# Reading the interface between an antibody Fv and a Rieske domain

The starting design was an antibody Fv modelled against a Rieske domain-containing protein from Gemmatimonadaceae. Every structure and binding effect here is a prediction and may be mistaken.

Target: MSGADVGTWEPVARVDDVPTDYPLALALVDGRRICLVRVHDEVFAMEDRCPHRDFPLSGGDVVNGCLECPFHGARFDVRTGNCVSGPSEGDAVKVYPVLQVNGVVLLGGSYPVPGARTHDP

Starting design: VH: EVQLLESGGGLVQPGGSLRLSCAASGFTFSSNAMSWVRQAPGKGLEWVSAISGSGDYTYYADSVKGRFTISRDNSKNTLYLQMNSLRAEDTAVYYCVKHGGGTSTLFFSFMDSWGRGTTVTVSS VL: QSVLTQPPSVSEAPGQRVTIACSGSSSKYLPIFISWYQQLPGKAPTLLIYYTDLRPSGVSDRFSGSKSGTSASLAISGLQSEDEADYYCAAYRSHTPSVVFGGGTKVTVL

Backbone model:
């Protein structure tokens, strides 16, 4: 996997380390903070930042494929990062590509969320 | 193949300073995170510090924060540890360590190559 | 003391199997990536196991790693006199980029 791809894929966790009812918060070497979220055996990666006021998402719950911001109750689809309900409608959380190889979660670069508005210039 | 050669150890008084160096060869130095790991006489291993492949990100154990500085010169394939305000408990063999798993811009991974170590003794 | 707990020593007869546990003492030290290192007397450590259960090329299949919950284990089967060494686990913390080692386990072959 790594070394064969055009981009950079780095291991960040084992799949079994990622809970299903709440996110695994990671502090990356480059200073980013992310949430890993598992729905069944699929793992998703999101920025650990609610777009409304930059509160951490990592204290929230994961229910029906959505991560809920613990401070405002906004719910974000873990696949797309889009707000699906609550006070941050129209906003999105940055999502990152993920691969799984032999039970190891590999994190790739970031993708902009289509149609989402960002509050940072 | 991969070679890591530490130098700069020696005897120093408490409060003194030393600079450790590690000459690296046999791999693309800038592609891998590096660490210093130490071992006091008769004791276990203690991680001291790590630096990303680019050198842009550095991390330290609480026991050395504010006193030690890790750095690298990728043009010279050399890792450094500047040790200031040395204490008796810093007495140890210091190992230069290469992390595996690629560039390590996101995560410090397993430690796949270790140097022979250099000895630092802090004594009155 | 060490944030990862290992037994200080284990002993077994040649040909037997030993297991070394490595346990975290708090949720801050969740062992999301476990590696194991062998340190022969007077030598630098060498990597035995990475990513919890993978062996580098050249490491005997007598060595195996596993994990259950917050506890990881190294097993050595077919114990031989050259296996007398200190063994360390290491874990990578999820909330800050750092490495912690267990206290080490001395293996003695009777």
């Amino acid at each position: 996997m790594s070394g064969a791809d055009v981009g950079t894929w780095e291991p960040v966790a084992r799949v079994d380390d990622v809970p299903t009812d709440y996110p695994l918060a990671l502090a990356l070497v480059d200073g980013r903070r992310i949430c890993l979220v598992r729905v069944h055996d699929e793992v998703f990666a999101m920025e650990d930042r609610c777009p409304h006021r930059d509160f951490p998402l990592s204290g929230g719950d994961v229910v029906n494929g959505c991560l809920e911001c613990p401070f405002h109750g906004a719910r974000f689809d873990v696949r797309t990062g889009n707000c699906v309900s609550g006070p941050s409608e129209g906003d999105a959380v940055k999502v990152y590509p993920v691969l799984q190889v032999n039970g190891v979660v590999l994190l790739g670069g970031s993708y902009p969320v289509p149609g989402a508005r960002t509050h940072d210039p | 193949e991969v070679q890591l050669l530490e130098s700069g150890g020696g005897l120093v008084q408490p409060g003194g300073s030393l600079r450790l160096s590690c000459a690296a060869s046999g791999f693309t130095f800038s592609s891998n995170a590096m660490s210093w790991v130490r071992q006091a006489p008769g004791k276990g291993l203690e991680w001291v510090s790590a630096i990303s492949g680019s050198g842009d990100y550095t991390y330290y154990a609480d026991s050395v924060k504010g006193r030690f500085t890790i750095s690298r010169d990728n043009s010279k394939n050399t890792l450094y540890l500047q040790m200031n305000s040395l204490r008796a408990e810093d007495t140890a063999v210091y190992y230069c360590v290469k992390h595996g798993g690629g560039t390590s811009t996101l995560f410090f991974s397993f430690m796949d190559s270790w140097g022979r170590g250099t000895t630092v003794t802090v004594s009155s | 003391q060490s944030v990862l707990t290992q037994p200080p020593s284990v002993s077994e007869a040649p040909g037997q199997r030993v297991t070394i546990a490595c346990s975290g003492s708090s949720s801050k030290y969740l062992p999301i990536f476990i590696s194991w290192y062998q340190q022969l007397p007077g030598k630098a450590p060498t990597l035995l196991i990475y990513y919890t259960d993978l062996r580098p090329s050249g490491v005997s299949d007598r060595f195996s790693g596993s994990k259950s919950g917050t506890s990881a284990s190294l097993a050595i089967s077919g114990l031989q006199s050259e296996d007398e060494a200190d063994y360390y686990c290491a874990a990578y913390r999820s909330h800050t980029p750092s490495v912690v080692f267990g206290g080490g386990t001395k293996v003695t072959v009777l």

Numbering runs sequentially along each chain. Binder residues are marked VH or VL, and unmarked residues are the target's.

The Fv straddled the target's strand from Glu10 to Arg14 and its loop at Val29 and Asp30. CDR-H2 covered the loop, while CDR-H3 made hydrogen bonds to both Glu10 and Val29. VL Phe33 lay along the strand, CDR-L2 met Arg14, and CDR-L3 sat against Ala27. In the framework, VL Lys67 formed a salt bridge with Asp17.

Each variant was compared with the template, meaning the best design up to that point.

## 1. VL p.Thr52Asp

For VL p.Thr52Asp, the model expected binding to rise. The CDR-L2 threonine had simply rested against Arg14, whereas aspartate formed a salt bridge with it, probably a better use of that positive charge. Elsewhere, VH Leu106 reached Leu28, while VH Thr105 lost its side-chain bond to Glu10 and VL Ile32 left Asp17. This variant became the template.

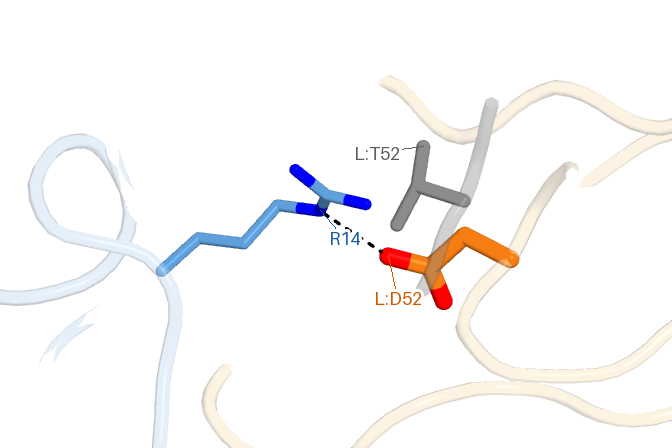
VL p.Thr52Asp beside Arg14, with the old side chain gray, the new one orange and the target blue. These views use one predicted model apiece and draw its polar contacts as dashes; the text goes by what most predictions agree on, which may be fewer bonds.

## 2. VL p.Ser94Leu

Once VL p.Ser94Leu was introduced, predicted binding was about the same. Leucine kept this CDR-L3 position's backbone hydrogen bond with Ala27 and added contact with Leu26, and CDR-H3 gained contacts with Thr8 and Glu10. The backbone bond, which needs no particular side chain, may be what matters here. The template stayed.

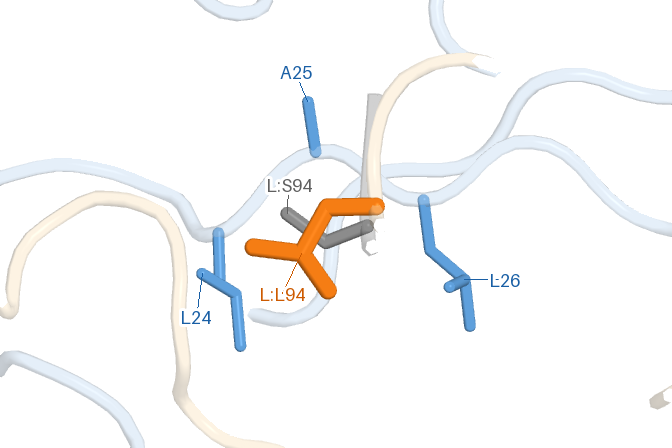
VL p.Ser94Leu with target Leu24, Ala25 and Leu26.

## 3. VH p.Phe107Lys

With VH p.Phe107Lys, the binder was predicted to grip the target far worse. In the template, this CDR-H3 phenylalanine only grazed Pro11 and Val29, yet the lysine variant could not be placed reliably. Such light contacts hardly explain the loss. Perhaps a charge was costly in these nonpolar surroundings, or the loop needed a hydrophobic residue to hold its shape. The replacement was dropped.

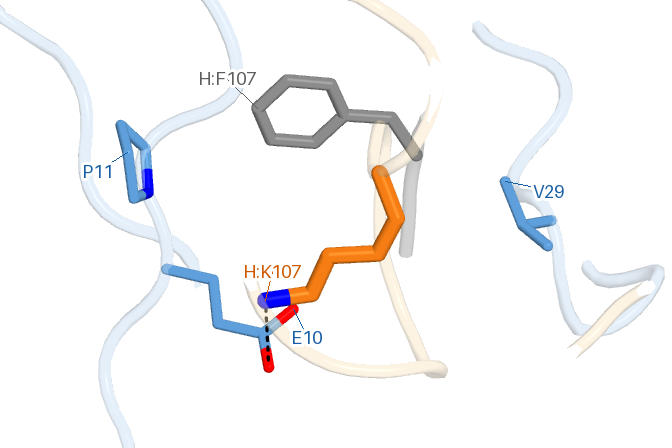
VH p.Phe107Lys with target Glu10, Pro11 and Val29.

## 4. VL p.Tyr51Glu

Grafting VL p.Tyr51Glu onto the template loosened its predicted grip. Glutamate kept the CDR-L2 tyrosine's contact with Pro11 and its backbone hydrogen bond to Arg14, but the pose shifted. VH Tyr57 and VH Tyr59 both lost Val29, despite new contacts made by CDR-H3. An aromatic ring sits well against proline and may have helped set the docking angle. Tyrosine was retained.

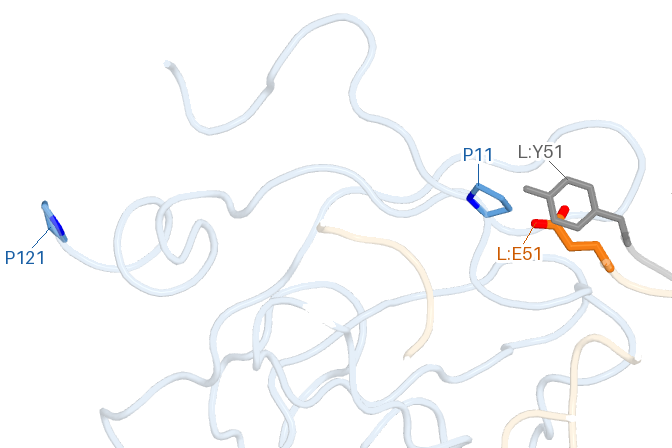
VL p.Tyr51Glu with target Pro11 and Pro121.

## 5. VL p.Asp52Lys

There was reason to expect that VL p.Asp52Lys would make binding much weaker. The salt bridge to Arg14 was given up, and no dependable pose emerged. Lysine presumably repelled the arginine, which fits the predicted order here: acidic best, neutral next, basic worst. Aspartate stayed.

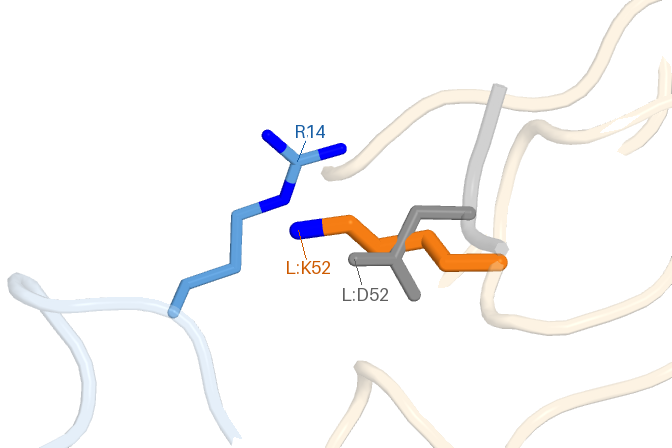
VL p.Asp52Lys beside target Arg14.

## 6. VH p.Tyr57Asp + VL p.Phe33Leu + VL p.Leu54Gln

For VH p.Tyr57Asp + VL p.Phe33Leu + VL p.Leu54Gln, the model expected binding to fall sharply, and the pose became uncertain. VH Tyr57 had covered Val29 and Asp30, VL Phe33 had spanned Pro11 to Ala13, and VL Leu54 had no lasting target contact. An acid beside Asp30 or a smaller side chain over the strand could each have hurt, but their effects cannot be separated. None was kept.

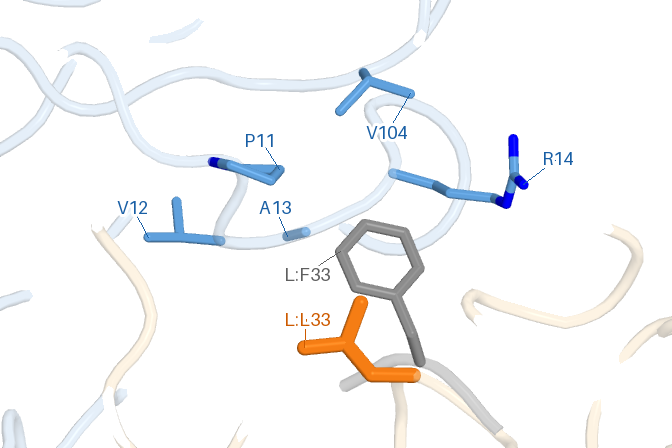
VL p.Phe33Leu laid onto the earlier design's pose, with target Pro11 to Arg14 and Val104.

## 7. VL p.His95Asp

Once VL p.His95Asp was introduced, the Fv became a tighter binder in the model. Both histidine and aspartate at this CDR-L3 position bonded to Arg33 through their backbone, so the contacts do not explain the gain. A negative charge near arginine may have helped, although no salt bridge appeared. This became the template.

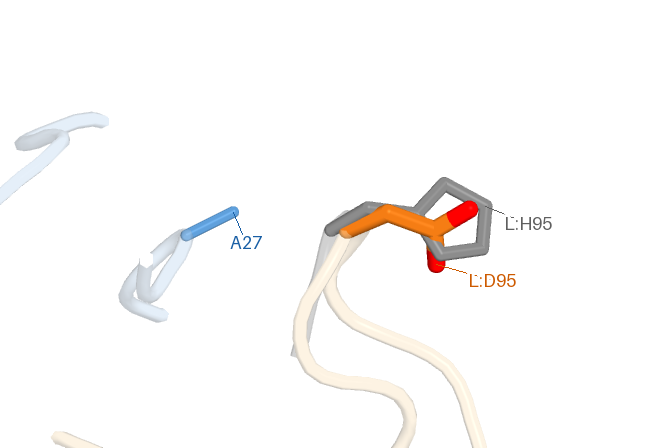
VL p.His95Asp with target Ala27.

## 8. VH p.Tyr57Trp

With VH p.Tyr57Trp, the predicted grip was about the same. The larger CDR-H2 ring still covered Val29 and Asp30 and extended to Gly31. Meanwhile, VL Asp52 came close to the like-charged Asp17, possibly offsetting any benefit. Either aromatic seemed acceptable, and the template kept tyrosine.

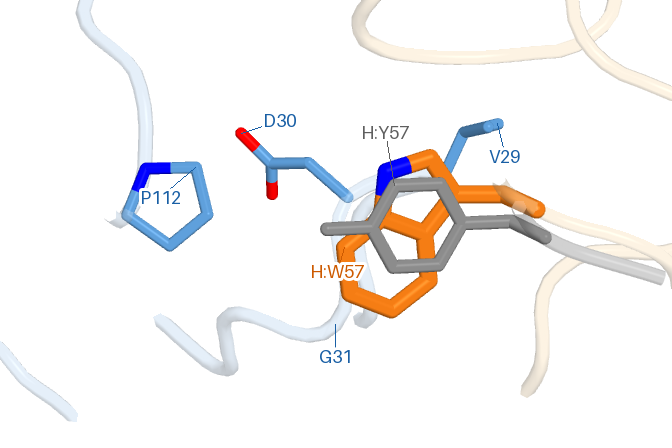
VH p.Tyr57Trp with target Val29, Asp30, Gly31 and Pro112.

## 9. VH p.Tyr57Leu

Grafting VH p.Tyr57Leu onto the template weakened its modelled hold. Leucine touched Val29 and Asp30 just as tyrosine had, so the contacts give no clear cause. Since tryptophan was tolerated, a broad, flat ring probably covers this loop better than a branched aliphatic chain. Leucine was discarded.

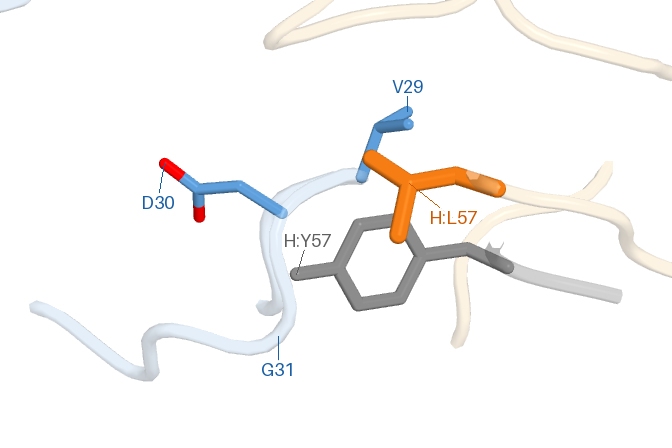
VH p.Tyr57Leu with target Val29, Asp30 and Gly31.

## 10. VH p.Ser52Arg

There was reason to expect that VH p.Ser52Arg would make binding weaker. The CDR-H2 serine had only brushed Val29, while arginine lay against both Val29 and Asp30. VH Tyr57 and VH Leu106 also gained interactions with Asp30. Arginine formed no salt bridge, however, so the cost of partly burying its charge may have outweighed the added contact. Serine stayed.

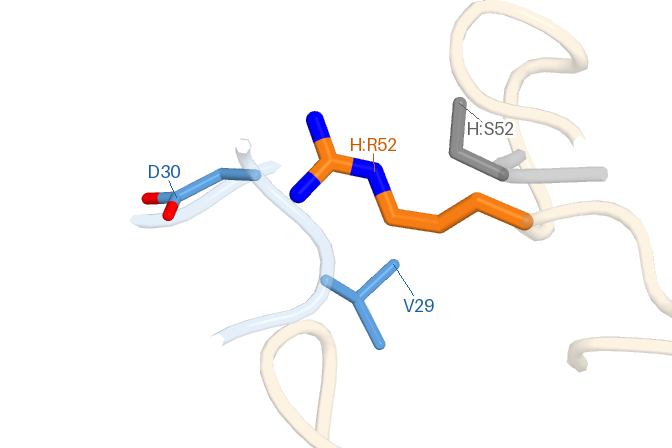
VH p.Ser52Arg with target Val29 and Asp30.

## 11. VH p.Ser104Ala + VH p.Thr105Val + VL p.Phe33Ile

For VH p.Ser104Ala + VH p.Thr105Val + VL p.Phe33Ile, the model expected a steep fall in binding and found no convincing pose. In CDR-H3, VH Ser104 had bonded to Glu10 through its hydroxyl and VH Thr105 through its backbone. The variant removed both hydroxyls along with the CDR-L1 ring over Pro11 to Ala13. Either region could have been responsible, and the template stayed.

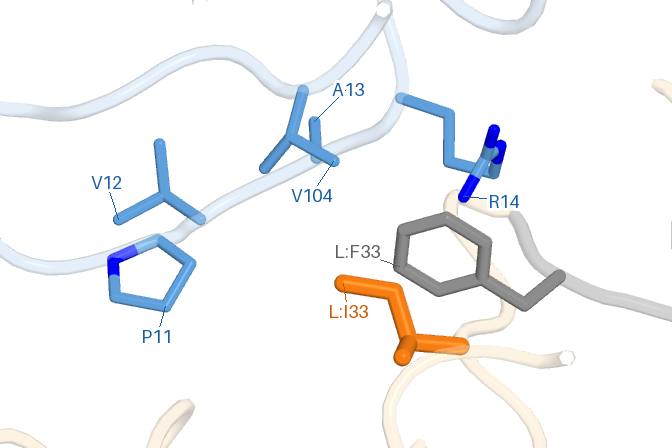
VL p.Phe33Ile with target Pro11 to Arg14 and Val104.

## 12. VH p.Ser104Pro + VH p.Leu106Trp + VL p.Phe33Ser

Once VH p.Ser104Pro + VH p.Leu106Trp + VL p.Phe33Ser was introduced, the Fv became a far weaker predicted binder, with no settled placement. VH Leu106 had nestled against Glu10, Leu28 and Leu107, its backbone bonding to Glu10 and Val29. Tryptophan may have crowded that space. Proline also removed the VH Ser104 hydroxyl and could have distorted the loop, while serine at VL 33 offered little cover for the strand. No single cause was isolated, and all were dropped.

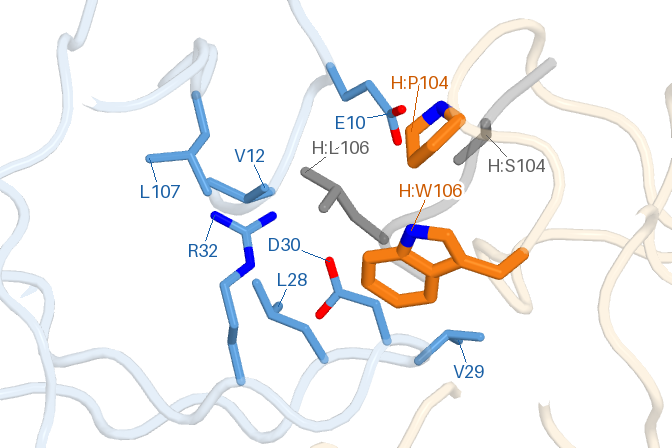
VH p.Leu106Trp + VH p.Ser104Pro laid onto the earlier design's pose, with target residues including Glu10, Leu28, Val29 and Leu107.

## 13. VH p.Gly53Asp + VH p.Phe108Leu + VL p.Ile32Leu

With VH p.Gly53Asp + VH p.Phe108Leu + VL p.Ile32Leu, the binder was predicted to grip better. VH 53 had no stable target contact before or after. VH Leu108 preserved the contact with Val29, and VL Leu32 kept Leu26 but let go of Ala13.

Nearby, VH Tyr57 traded Val29 for Gly31 and a hydrogen bond to the Asp30 backbone, while the VH Phe107 backbone bonded to Glu10. The gain may reflect this reseating, though no one replacement can be credited. All three entered the template.

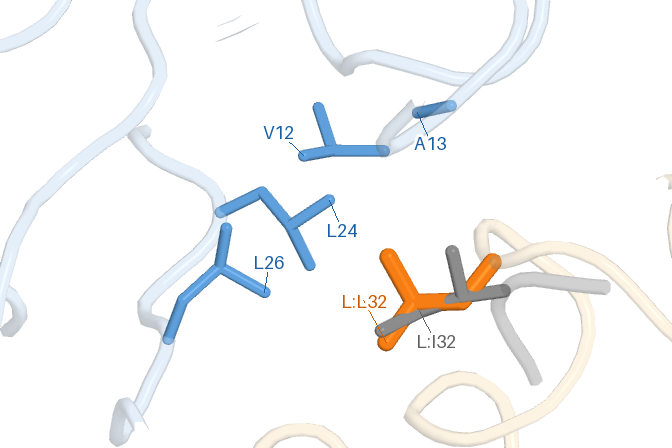
VL p.Ile32Leu with target Val12, Ala13, Leu24 and Leu26.

## 14. VH p.Tyr59Asn + VH p.Ser104Asp + VL p.Phe33Tyr

Grafting VH p.Tyr59Asn + VH p.Ser104Asp + VL p.Phe33Tyr onto the template greatly loosened its predicted grip and left the pose unresolved. VH Tyr59 had leaned on Val29 and bonded to its backbone, a reach asparagine probably lacked. VH Ser104 had skimmed Thr8 and Glu10, where aspartate risked repulsion. VL Phe33 had fitted against Pro11 to Arg14 and Val104, perhaps leaving no room for a hydroxyl. Any of these could have contributed, and none was kept.

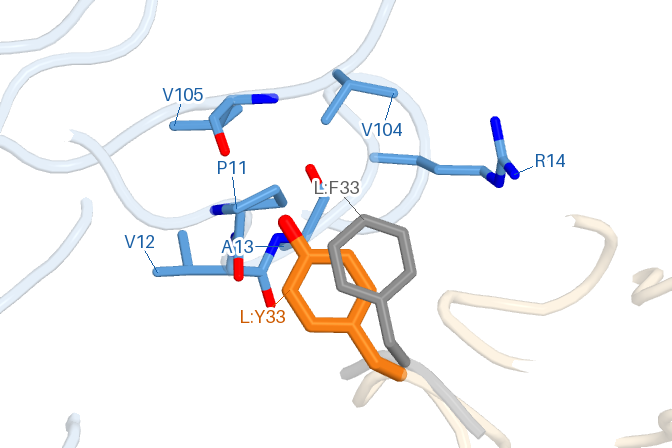
VL p.Phe33Tyr laid onto the earlier design's pose, with target Pro11 to Arg14, Val104 and Val105.

## 15. VH p.Tyr59Val

There was reason to expect that VH p.Tyr59Val would make binding far weaker. The short CDR-H2 valine scarcely reached Val29 and had no hydroxyl for its backbone. VH Tyr57 moved back to Val29, losing Gly31 and its bond to Asp30, and VH Phe107 lost Leu26. This single replacement suggests that tyrosine anchored the region through its length and hydrogen bond. It stayed in the template.

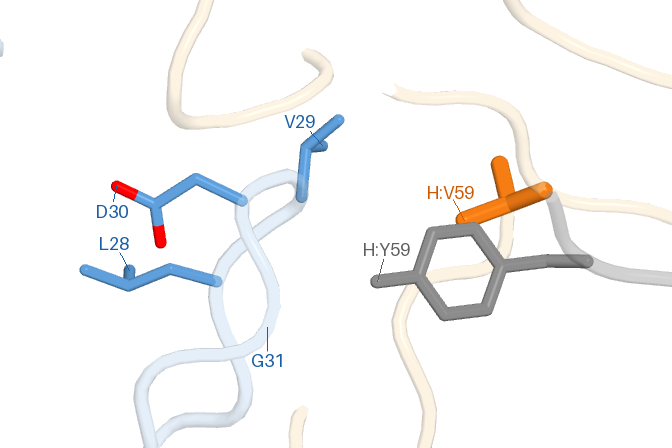
VH p.Tyr59Val with target Leu28 to Gly31.

## 16. VL p.Ser94Arg

For VL p.Ser94Arg, the model expected binding to hold. Arginine kept the backbone bond with Ala27, stretched across Leu24 and Leu26, and bonded to the Ala25 backbone. VH Leu106 also touched Leu107. As with leucine here, extra contact brought no clear predicted benefit, again pointing to a mainly backbone role. Serine was retained.

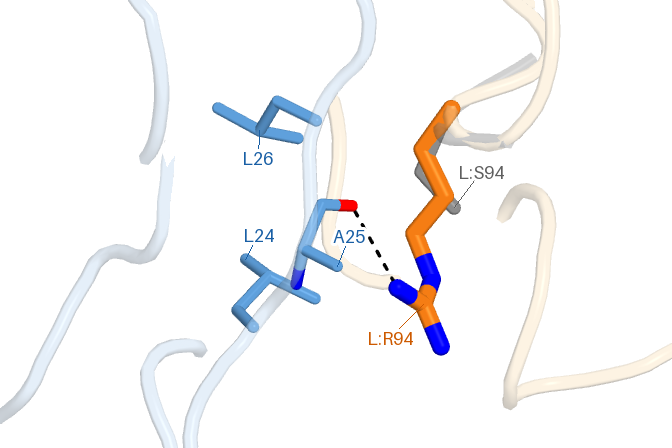
VL p.Ser94Arg with target Leu24, Ala25 and Leu26.

## 17. VH p.Phe107Ile

Once VH p.Phe107Ile was introduced, the Fv was predicted to be neither tighter nor weaker. Phenylalanine had by now been touching Glu10, Val12, Leu26 and Leu28, with a backbone bond to Glu10, and isoleucine kept only Val12. VH Leu106 picked up Leu28 and Leu107, possibly compensating, while VL Leu30 met Asp17 and VL Leu32 left Leu26. Taken with the lysine result, this suggests that nonpolar character mattered more than the ring. The template stayed.

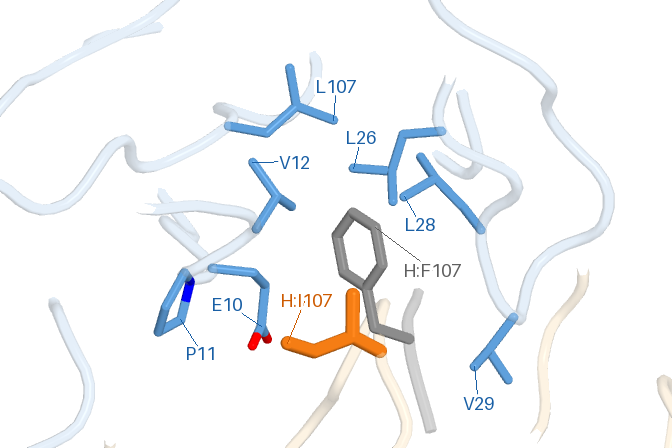
VH p.Phe107Ile with target residues including Glu10, Val12, Leu26 and Leu28.

## The best design and what the target wants

The best design was variant 13, carrying VH p.Gly53Asp + VH p.Phe108Leu + VL p.Ile32Leu + VL p.Thr52Asp + VL p.His95Asp. Its predicted binding was far better than the starting design's, and its interface was modelled with confidence.

Final design: VH: EVQLLESGGGLVQPGGSLRLSCAASGFTFSSNAMSWVRQAPGKGLEWVSAISDSGDYTYYADSVKGRFTISRDNSKNTLYLQMNSLRAEDTAVYYCVKHGGGTSTLFLSFMDSWGRGTTVTVSS VL: QSVLTQPPSVSEAPGQRVTIACSGSSSKYLPLFISWYQQLPGKAPTLLIYYDDLRPSGVSDRFSGSKSGTSASLAISGLQSEDEADYYCAAYRSDTPSVVFGGGTKVTVL

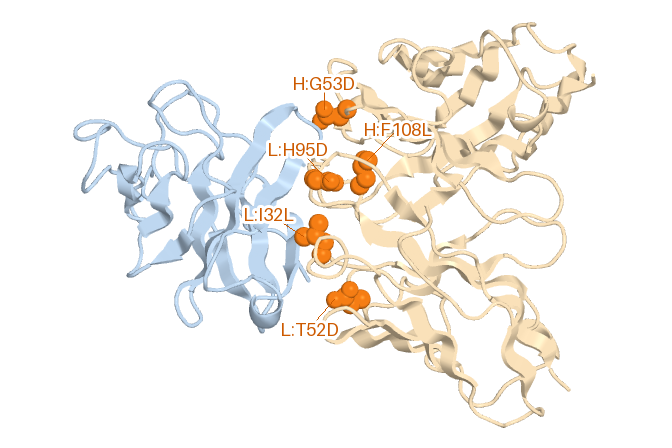
The whole final complex, with the target pale blue, the binder pale orange and side chains that differ from the start as orange spheres.

The predictions favor acidic partners for Arg14, supplied by VL Asp52 alongside VL Asp53, with an aromatic at VL 51 against Pro11. They also favor aspartate at VL 95, for less obvious reasons. At the Val29 loop, they favor tyrosine at VH 59, an aromatic at VH 57 and the small serine over arginine at VH 52.

Between strand and loop, the modelled interface relies on the backbone bonds of VH Leu106 and a nonpolar side chain at VH 107. VL 94 tolerates varied side chains while its backbone pairs with Ala27. VL Phe33 looks worth preserving, since every variant that changed it fared far worse in prediction, although it was never changed alone.

The predictions argue against lysine at VL 52 or VH 107, and against giving up the rings at VL 51, VH 57 and VH 59. Additional contact alone was not enough to improve predicted binding.